Interviewer: The target is the ribonuclease P protein component from a bacterium of the candidate phyla.
Target sequence: MAKPVVDPLDSVMRRGRRVHRPGFSVYWLPLTVPLAPRIVVGQKVDKRATVRNLIRRRIRSVLSQAHLRGVGLVVVGRKPILELTFQQLKADLGRILQQIK
Starting binder sequence: SLEEVLIELFYMVEDAEIMNLSDSMIVGMAENIIEQNGYKLLAKETLEKLAEAVKKMMEKPNPTDEEKEEVAREVAEEIVKELQ

The two are predicted to dock like this:
Amino acid sequence: MAKPVVDPLDSVMRRGRRVHRPGFSVYWLPLTVPLAPRIVVGQKVDKRATVRNLIRRRIRSVLSQAHLRGVGLVVVGRKPILELTFQQLKADLGRILQQIK
Amino acid sequence: SLEEVLIELFYMVEDAEIMNLSDSMIVGMAENIIEQNGYKLLAKETLEKLAEAVKKMMEKPNPTDEEKEEVAREVAEEIVKELQ
């Protein structure tokens, strides 16, 4: 009997550790299977797609600098993230990423 | 503490709405949060009260972090009284 296929993203959300900040949450789980980081910025953050895309790009920039390996990662943006400058986001998220590795 | 569990549940549900996660996923995430905080042995009634508190908070439009903390504290205190 074949076992159900478990989506690695589902594993990160269901079993992962969590860090919550007013502007975002980070979910992470050690994984042996490679998983590209997932960045979620929904319409509740801002209805304008250009703003959501800017926020996604800023988060991706910080994640790319962290050089994380062997971990599945999901970042979820919330509306207060709009109050952060890029440097503030980099400092806050970067600090969390440093503690993961 | 139960207050910390409720606060994590409030944030998790908010994130799950942003991600449009299924109810099954939300239940699984909630179970993990409770277990990771050392409440694996909680009675089913206590878990149902935690779930009800989260649902009630979700009915509030745009709750602030302070509102989440206040509700979490009130619910945790009530549950602790029932366990004594």
């Amino acid at each position: 009997m074949a076992k159900p296929v478990v989506d690695p993203l589902d594993s990160v959300m269901r079993r992962g550790r969590r860090v919550h900040r007013p502007g975002f949450s980070v979910y992470w789980l050690p994984l042996t299977v490679p998983l590209a980081p997932r960045i979620v910025v929904g319409q509740k953050v801002d209805k304008r797609a250009t703003v959501r895309n800017l926020i996604r790009r800023r988060i991706r920039s910080v994640l790319s600098q962290a050089h994380l390996r062997g971990v599945g990662l999901v970042v979820v943006g919330r509306k207060p993230i709009l109050e952060l400058t890029f440097q503030q986001l980099k400092a806050d998220l970067g600090r969390i990423l440093q503690q993961i590795k | 503490s139960l207050e910390e569990v409720l606060i994590e549940l409030f944030y998790m549900v908010e994130d799950a709405e942003i991600m449009n996660l299924s109810d099954s996923m939300i239940v699984g995430m909630a179970e993990n949060i409770i277990e990771q905080n050392g409440y694996k042995l909680l009675a089913k009634e206590t878990l149902e009260k935690l779930a009800e508190a989260v649902k009630k908070m979700m009915e509030k439009p745009n709750p602030t972090d302070e509102e989440k903390e206040e509700v979490a504290r009130e619910v945790a205190e009530e549950i602790v009284k029932e366990l004594q």
The structures here, and whether each edit helps or hurts binding, are computer predictions that no experiment has confirmed. What happens with the edit Glu14 to Trp?

Designer: The variant ranks level with the starting design in the predictions, so the starting design stays the incumbent. Glu14 sits on the binder's helix 1, where it packs against the target's Arg78 and forms a salt bridge with it. Trp14 gives up the salt bridge but still packs on Arg78 and adds the target's Pro80. Elsewhere, the binder's Asn32 loses a hydrogen bond to the backbone of the target's Gly16. The wider nonpolar contact probably offsets the lost charge pairing.

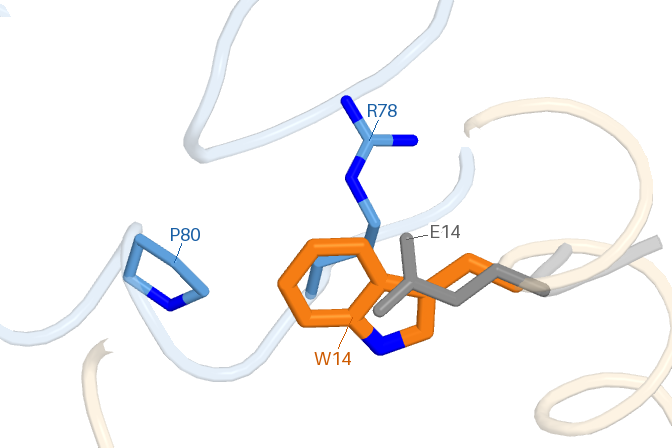
Glu14 to Trp, with the old side chain in gray, the new one in orange and the target's Arg78 and Pro80 in blue. Here and below, any dashes link polar atoms that lie close in one sampled model; the text counts only contacts that most of the models share.

Interviewer: One helical turn along, what does Asp15 to Trp do?

Designer: It ranks far worse by prediction, and the incumbent stands. Asp15 is a busy residue: it hydrogen-bonds to the target's Ser25 and Tyr27, packs on Tyr27 and Val76, and forms a salt bridge with Arg78. For Trp15 the model finds no placement it trusts, so there are no new contacts to describe. A likely reason for the drop is that tryptophan is large and uncharged, and cannot pair with Arg78 as the small acid does.

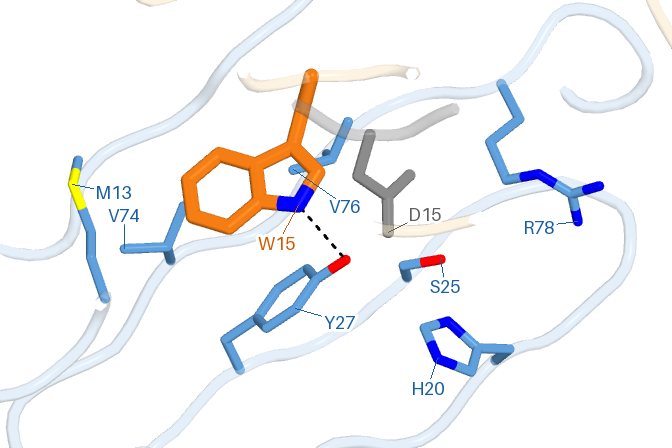
Asp15 to Trp, shown with the target's Met13, His20, Ser25, Tyr27, Val74, Val76 and Arg78.

Interviewer: Ala43 lies in a loop. How does Ala43 to Pro fare?

Designer: This variant is predicted to rank better, and it becomes the incumbent. Neither Ala43 nor Pro43 has a steady contact with the target, so the direct contacts don't explain the gain. The one change at the interface is remote: the binder's Asp65 now packs on the target's Pro22. Proline restricts the backbone, so a steadier loop is a possible cause, but that is only an inference.

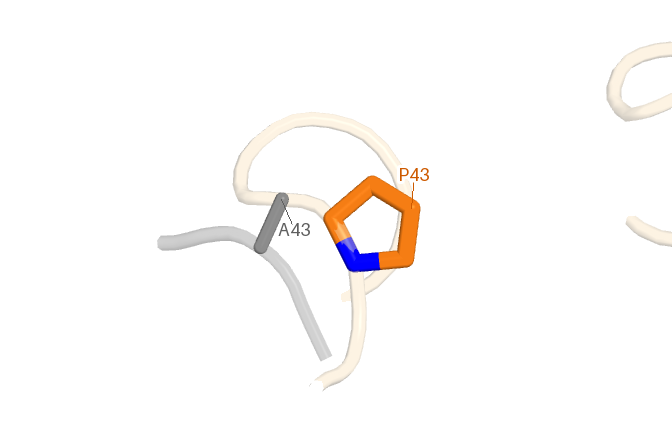
Ala43 to Pro in a binder loop, with no target residue close enough to be drawn.

Interviewer: With Pro43 in place, what about Glu17 to Phe?

Designer: Worse, according to the predictions, so the Pro43 design remains the incumbent. Glu17, on helix 1, packs on the target's Lys44 and forms a salt bridge with it. Phe17 keeps only a hydrogen bond from its own backbone to Lys44. Asp15 picks up a hydrogen bond to the target's His20, but Tyr11 stops packing on Arg78. The simplest inference is that phenylalanine has no charge to offer a lysine.

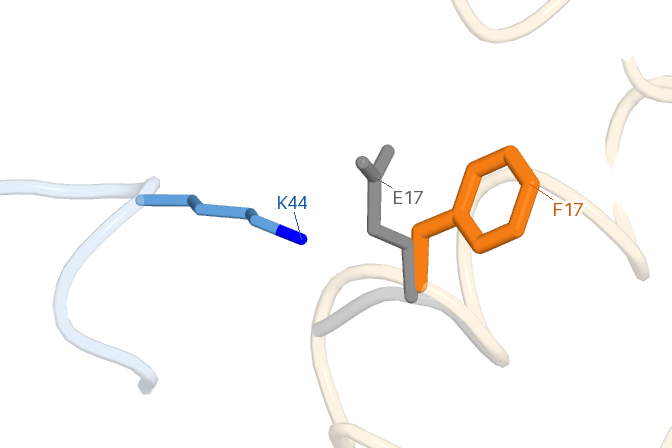
Glu17 to Phe, beside the target's Lys44.

Interviewer: Now two edits at once, Pro63 to Val and Lys68 to Glu. Where does that pair land?

Designer: The pair ranks better in the modelled comparison and is the new incumbent. Before the edits, neither residue has a steady target contact. Val63, in a loop, now packs on the target's Lys79. Glu68, on helix 4, packs on Arg78 and Pro80 and forms a salt bridge with Arg78. Glu14 loses its own salt bridge to that arginine, so the partner has in effect changed hands. Replacing a positive side chain with a negative one near Arg78 plausibly helps, though the two edits came together and neither can be given the credit.

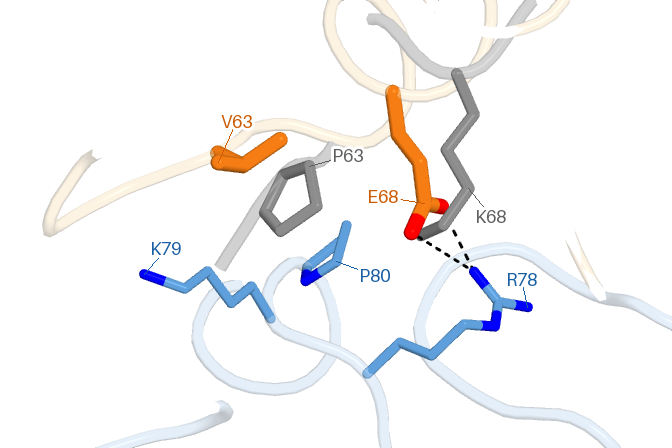
Pro63 to Val and Lys68 to Glu, with the old binder laid onto the new pose and the target's Arg78, Lys79 and Pro80 drawn.

Interviewer: Met58 is on helix 3. What does Met58 to Asn do?

Designer: The prediction puts it far worse, and the incumbent is unchanged. Met58 packs on the target's Lys44 and Lys79, while its backbone hydrogen-bonds to Lys79. Asn58 keeps the backbone bond and loses all the packing. That suggests the long, nonpolar side chain matters here, probably by covering the carbon chains of the two lysines, which a short polar residue does poorly.

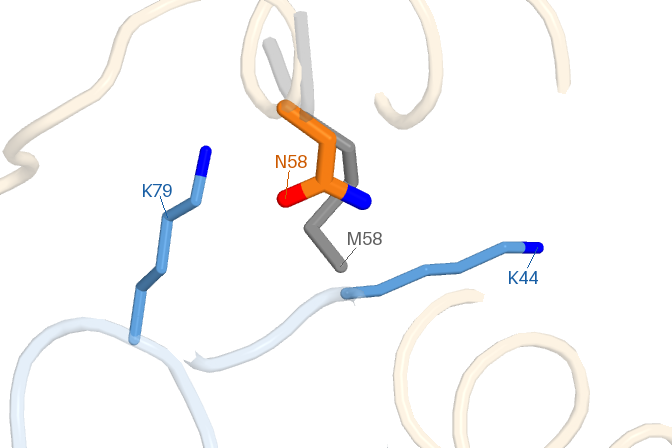
Met58 to Asn, near the target's Lys44 and Lys79.

Interviewer: Turning to helix 2, how do Met25 to Arg and Met29 to Asn do together?

Designer: Together they rank worse in the predictions, so the incumbent holds. Met25 packs on the target's Asp10, Met13 and Arg14; Arg25 gains a salt bridge with Asp10 but drops the other two. Met29 packs on Met13 and Arg14, and Asn29 keeps only Arg14. Helix 1 is affected too, as Met19 no longer packs on the target's Val74. The new salt bridge apparently doesn't make up for the lost nonpolar contact, but the pair can't show which edit costs more.

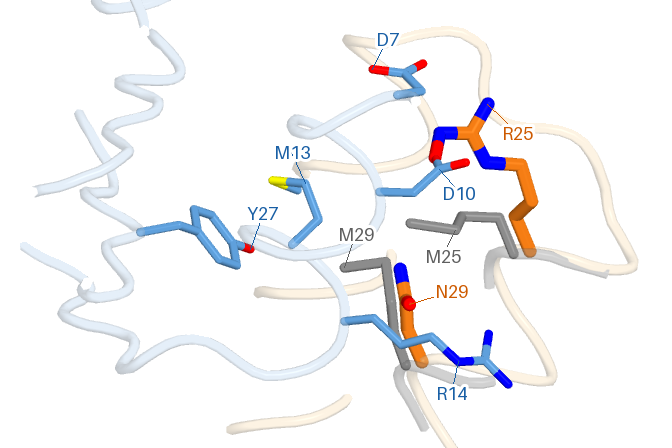
Met25 to Arg and Met29 to Asn, with the target's Asp7, Asp10, Met13, Arg14 and Tyr27.

Interviewer: And Tyr11 to Glu with Ile18 to Ser, both on helix 1?

Designer: Far worse, on the computed ranking, with no change of incumbent. Tyr11 packs on the target's His20 and Arg78, and Glu11 keeps only His20. Ile18 packs on Val45, Val76 and Arg78, whereas Ser18 makes only slight contact with Val40 and Val76. Glu14 regains its salt bridge with Arg78, yet Met58 loses its packing on Lys44. Two bulky side chains give way to smaller or charged ones, which likely strips nonpolar contact from the center of the helix, though the edits can't be judged separately.

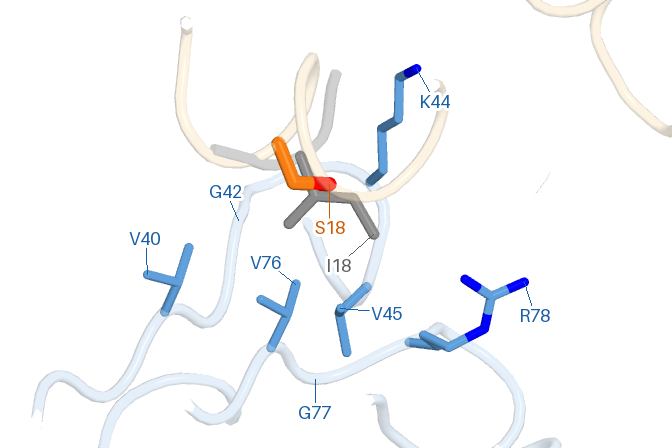
Ile18 to Ser, among the target's Val40, Gly42, Lys44, Val45, Val76, Gly77 and Arg78.

Interviewer: A smaller change next: Glu8 to Asp?

Designer: The variant comes out level with the incumbent in the predictions, and the incumbent stays. Glu8, on helix 1, forms a salt bridge with the target's Arg18. Asp8 keeps that bridge and adds a hydrogen bond to His20. Both side chains carry the same negative charge, which probably explains why the swap makes so little difference.

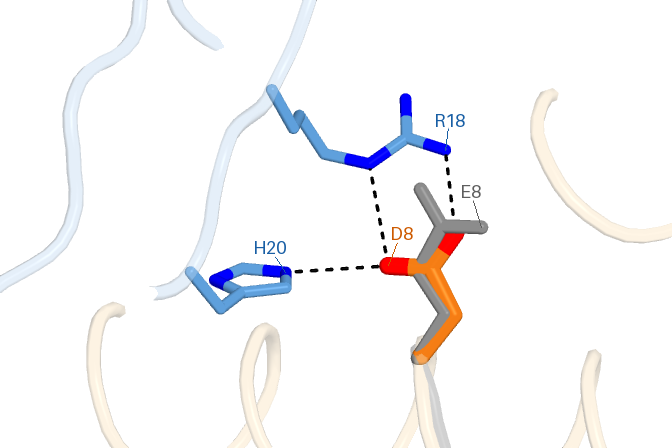
Glu8 to Asp, facing the target's Arg18 and His20.

Interviewer: Met29 has been edited before, alongside Met25. What if Met29 to Gln is made alone?

Designer: It is predicted to rank worse, and the incumbent carries on. Met29 packs on the target's Met13 and Arg14, and Gln29 retains only Met13. The two side chains are close in length, so polarity is the likelier culprit: an amide suits a methionine neighbor less well than another methionine does.

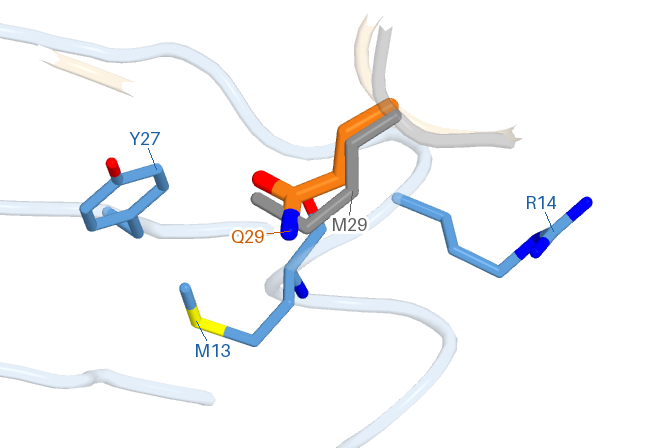
Met29 to Gln, next to the target's Met13, Arg14 and Tyr27.

Interviewer: Ile18 also returns, now as the single edit Ile18 to Glu. The result?

Designer: Far worse again in the predictions, and the incumbent remains. Ile18 packs on the target's Val45, Val76 and Arg78. Glu18 gets no reliable placement in the model, so its contacts can't be read. Putting a charge beside two valines is the probable problem, even with an arginine close by.

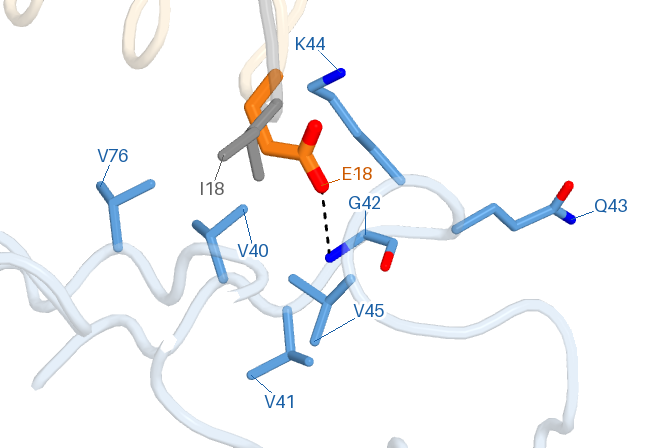
Ile18 to Glu, with the target's Val40, Val41, Gly42, Gln43, Lys44, Val45 and Val76.

Interviewer: Three edits together now: Met25 to Lys, Gln36 to Glu and Glu69 to Arg. How do they rank?

Designer: The trio ranks better by prediction and takes over as the incumbent. On helix 2, Met25 gives up its packing on the target's Asp10, Met13 and Arg14, and Lys25 just grazes Asp10 and Arg14. Further along that helix, Gln36 has a hydrogen bond to Arg18, which Glu36 turns into a salt bridge. Residue 69, on helix 4, has no steady target contact before or after. The opposite charges of Glu36 and Arg18 offer the clearest reason for a gain, but no variant separates the three edits.

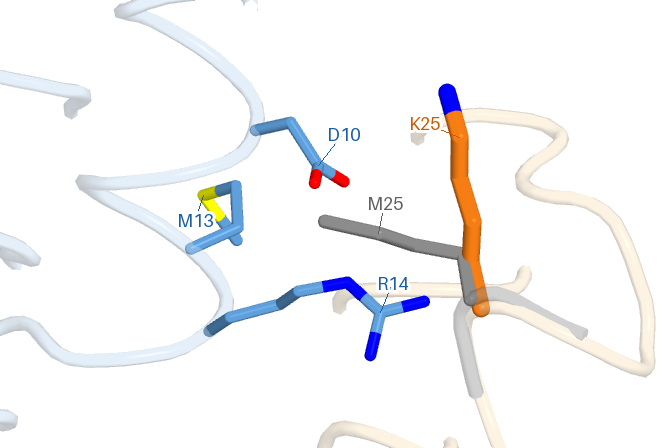
Met25 to Lys, near the target's Asp10, Met13 and Arg14.

Interviewer: What about Glu14 to Gln, Asp65 to Ser and Glu68 to Leu on top of that?

Designer: That variant ranks far worse in the predictions, leaving the incumbent in place. Gln14 still packs on the target's Arg78, as Glu14 does. Asp65, at the start of helix 4, packs on Pro22 and hydrogen-bonds through its backbone to Glu83; Ser65 has only a faint contact with Pro22. Glu68 packs on Arg78 and Pro80 and bridges to Arg78, while Leu68 has no steady contact at all. Removing two negative charges near Arg78 may well contribute, but the blame can't be divided among the three.

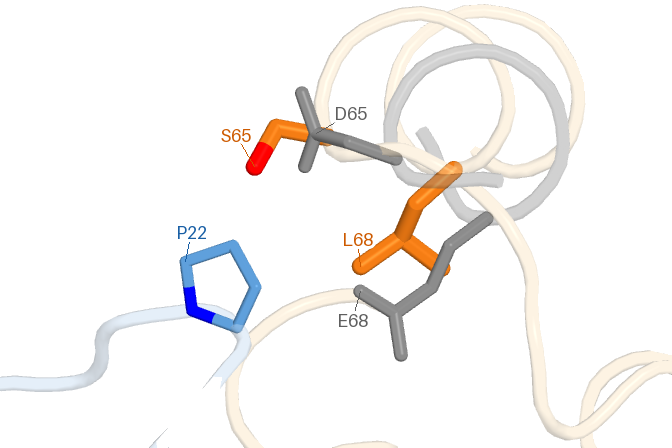
Asp65 to Ser and Glu68 to Leu, with the old binder laid onto the new pose and the target's Pro22 drawn.

Interviewer: And Tyr11 to Ala with Glu14 to Gln?

Designer: Another far worse ranking, as predicted, and the same incumbent. Tyr11 packs on the target's His20 and Arg78; Ala11 reaches only His20. Gln14 swaps packing on Arg78 for a hydrogen bond to it. At a distance, Met58 loses both its packing on Lys44 and its backbone bond to Lys79. The loss of the large aromatic ring is a reasonable suspect, though Gln14 is present as well.

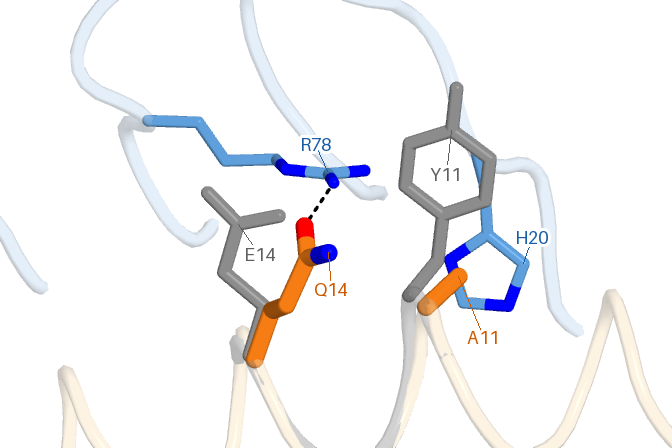
Tyr11 to Ala and Glu14 to Gln, by the target's His20 and Arg78.

Interviewer: How does Glu8 to Gln with Ser24 to Ala turn out?

Designer: Level with the incumbent, the predictions say, so nothing is carried forward. Glu8 has its salt bridge with the target's Arg18, and Gln8 makes only light contact with Arg18 and His20. Ser24, on helix 2, brushes Arg14, and Ala24 has no steady contact. The bridge at position 8 therefore seems to add little here, perhaps because Glu36 also pairs with Arg18.

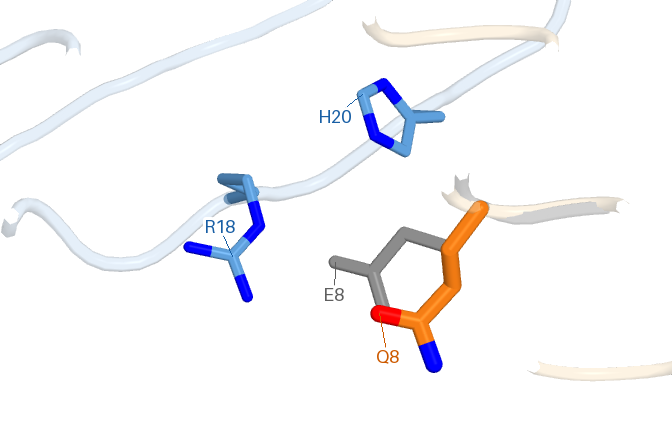
Glu8 to Gln, opposite the target's Arg18 and His20.

Interviewer: Positions 24 and 58 come next, as Ser24 to Pro and Met58 to Phe. What is the outcome?

Designer: The pair is predicted to rank far worse, and the incumbent survives. Pro24 loses the slight touch on the target's Arg14. Phe58 loses everything Met58 has, namely packing on Lys44 and a backbone hydrogen bond to Lys79. Nearby, Lys60 loses its backbone bond to Lys79 and Val63 its packing there. Phenylalanine is nonpolar too, so its bulkier, stiffer ring may be what fails to fit, but a proline within a helix can also disrupt it, and the edits aren't separated.

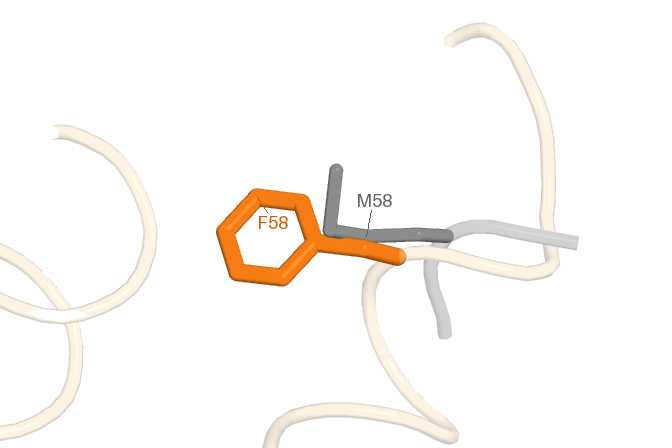
Met58 to Phe, with the old binder laid onto the new pose and no target residue close enough to be drawn.

Interviewer: Asp65 to Asn is a small change on its own. Does it matter?

Designer: It does in the predictions: the variant ranks far worse, and the incumbent stays put. Asn65 still packs on the target's Pro22, but the backbone hydrogen bond to Glu83 is gone, and neighboring Thr64 no longer packs on Glu83. The two side chains are nearly the same size, so the lost negative charge is the likely difference. The contacts don't show how it leads to so large a drop.

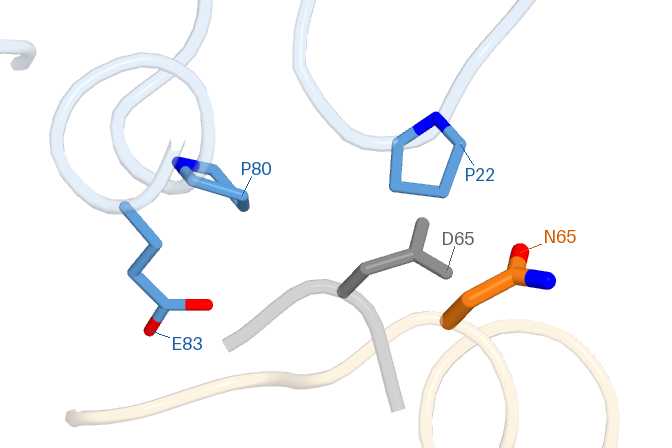
Asp65 to Asn, with the target's Pro22, Pro80 and Glu83.

Interviewer: Finally for this helix pair, Met12 to Tyr, Asp15 to Gln and Asp65 to Glu together?

Designer: Far worse, on the predicted ranking, and the incumbent is kept. Met12 only skims the target's His20 and Tyr27. Asp15 holds its bonds to Ser25 and Tyr27 and its salt bridge with Arg78, and Asp65 its contacts with Pro22 and Glu83. None of the three new side chains is placed reliably, so the contacts can't say which edit does the harm. Gln15 does lack the charge that pairs with Arg78, which probably counts against it.

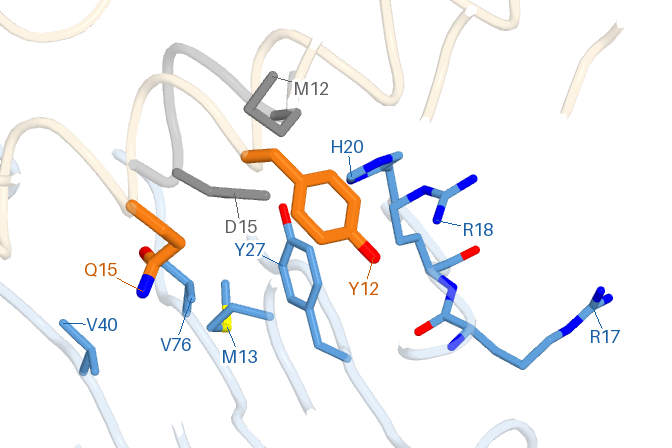
Met12 to Tyr and Asp15 to Gln, with the variant laid onto the earlier design's pose and the target's Met13, Arg17, Arg18, His20, Tyr27, Val40 and Val76 drawn.

Interviewer: Which design is best overall, then?

Designer: It is the variant with Lys25, Glu36 and Arg69, which also carries Pro43, Val63 and Glu68. It is predicted to rank far better than the starting design.
Final binder sequence: SLEEVLIELFYMVEDAEIMNLSDSKIVGMAENIIEENGYKLLPKETLEKLAEAVKKMMEKPNVTDEEEREVAREVAEEIVKELQ

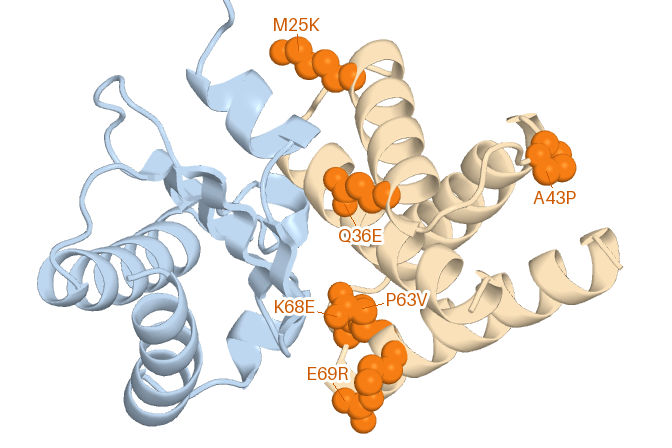
The whole final complex, with the target in pale blue, the binder in pale orange and the side chains that differ from the start as orange spheres.

Interviewer: So what does this target want from a binder?

Designer: The predictions favor negative side chains facing its arginines and lysines, set around a nonpolar center. Asp15 is the firmest case: it meets Ser25, Tyr27 and Arg78, and Trp alone ranks far worse there. Glu68 and Glu36 pair with Arg78 and Arg18, though each arrived with other edits. Glu17 is favored over Phe beside Lys44. Position 8 is more forgiving, since Asp ranks level, as does Gln paired with another edit. Position 14 accepts Trp in the starting design, while Gln there has been tried only in company.

For the nonpolar center, the predictions favor Ile18 against Val45 and Val76, and a charge there should be avoided. Met29 is favored over Gln near Met13 and Arg14. Met58 is strongly favored over Asn beside Lys44 and Lys79, and Phe fails there too, though alongside Pro24. Tyr11 appears to need its bulk, but both of its replacements came with a second edit. Met25 looks more replaceable, as Lys sits in the best design.

Asp65 is best left alone: Asn ranks far worse by itself, and Ser and Glu do so in combinations. Pro43 is a reminder that a residue away from the interface can still improve the predicted ranking.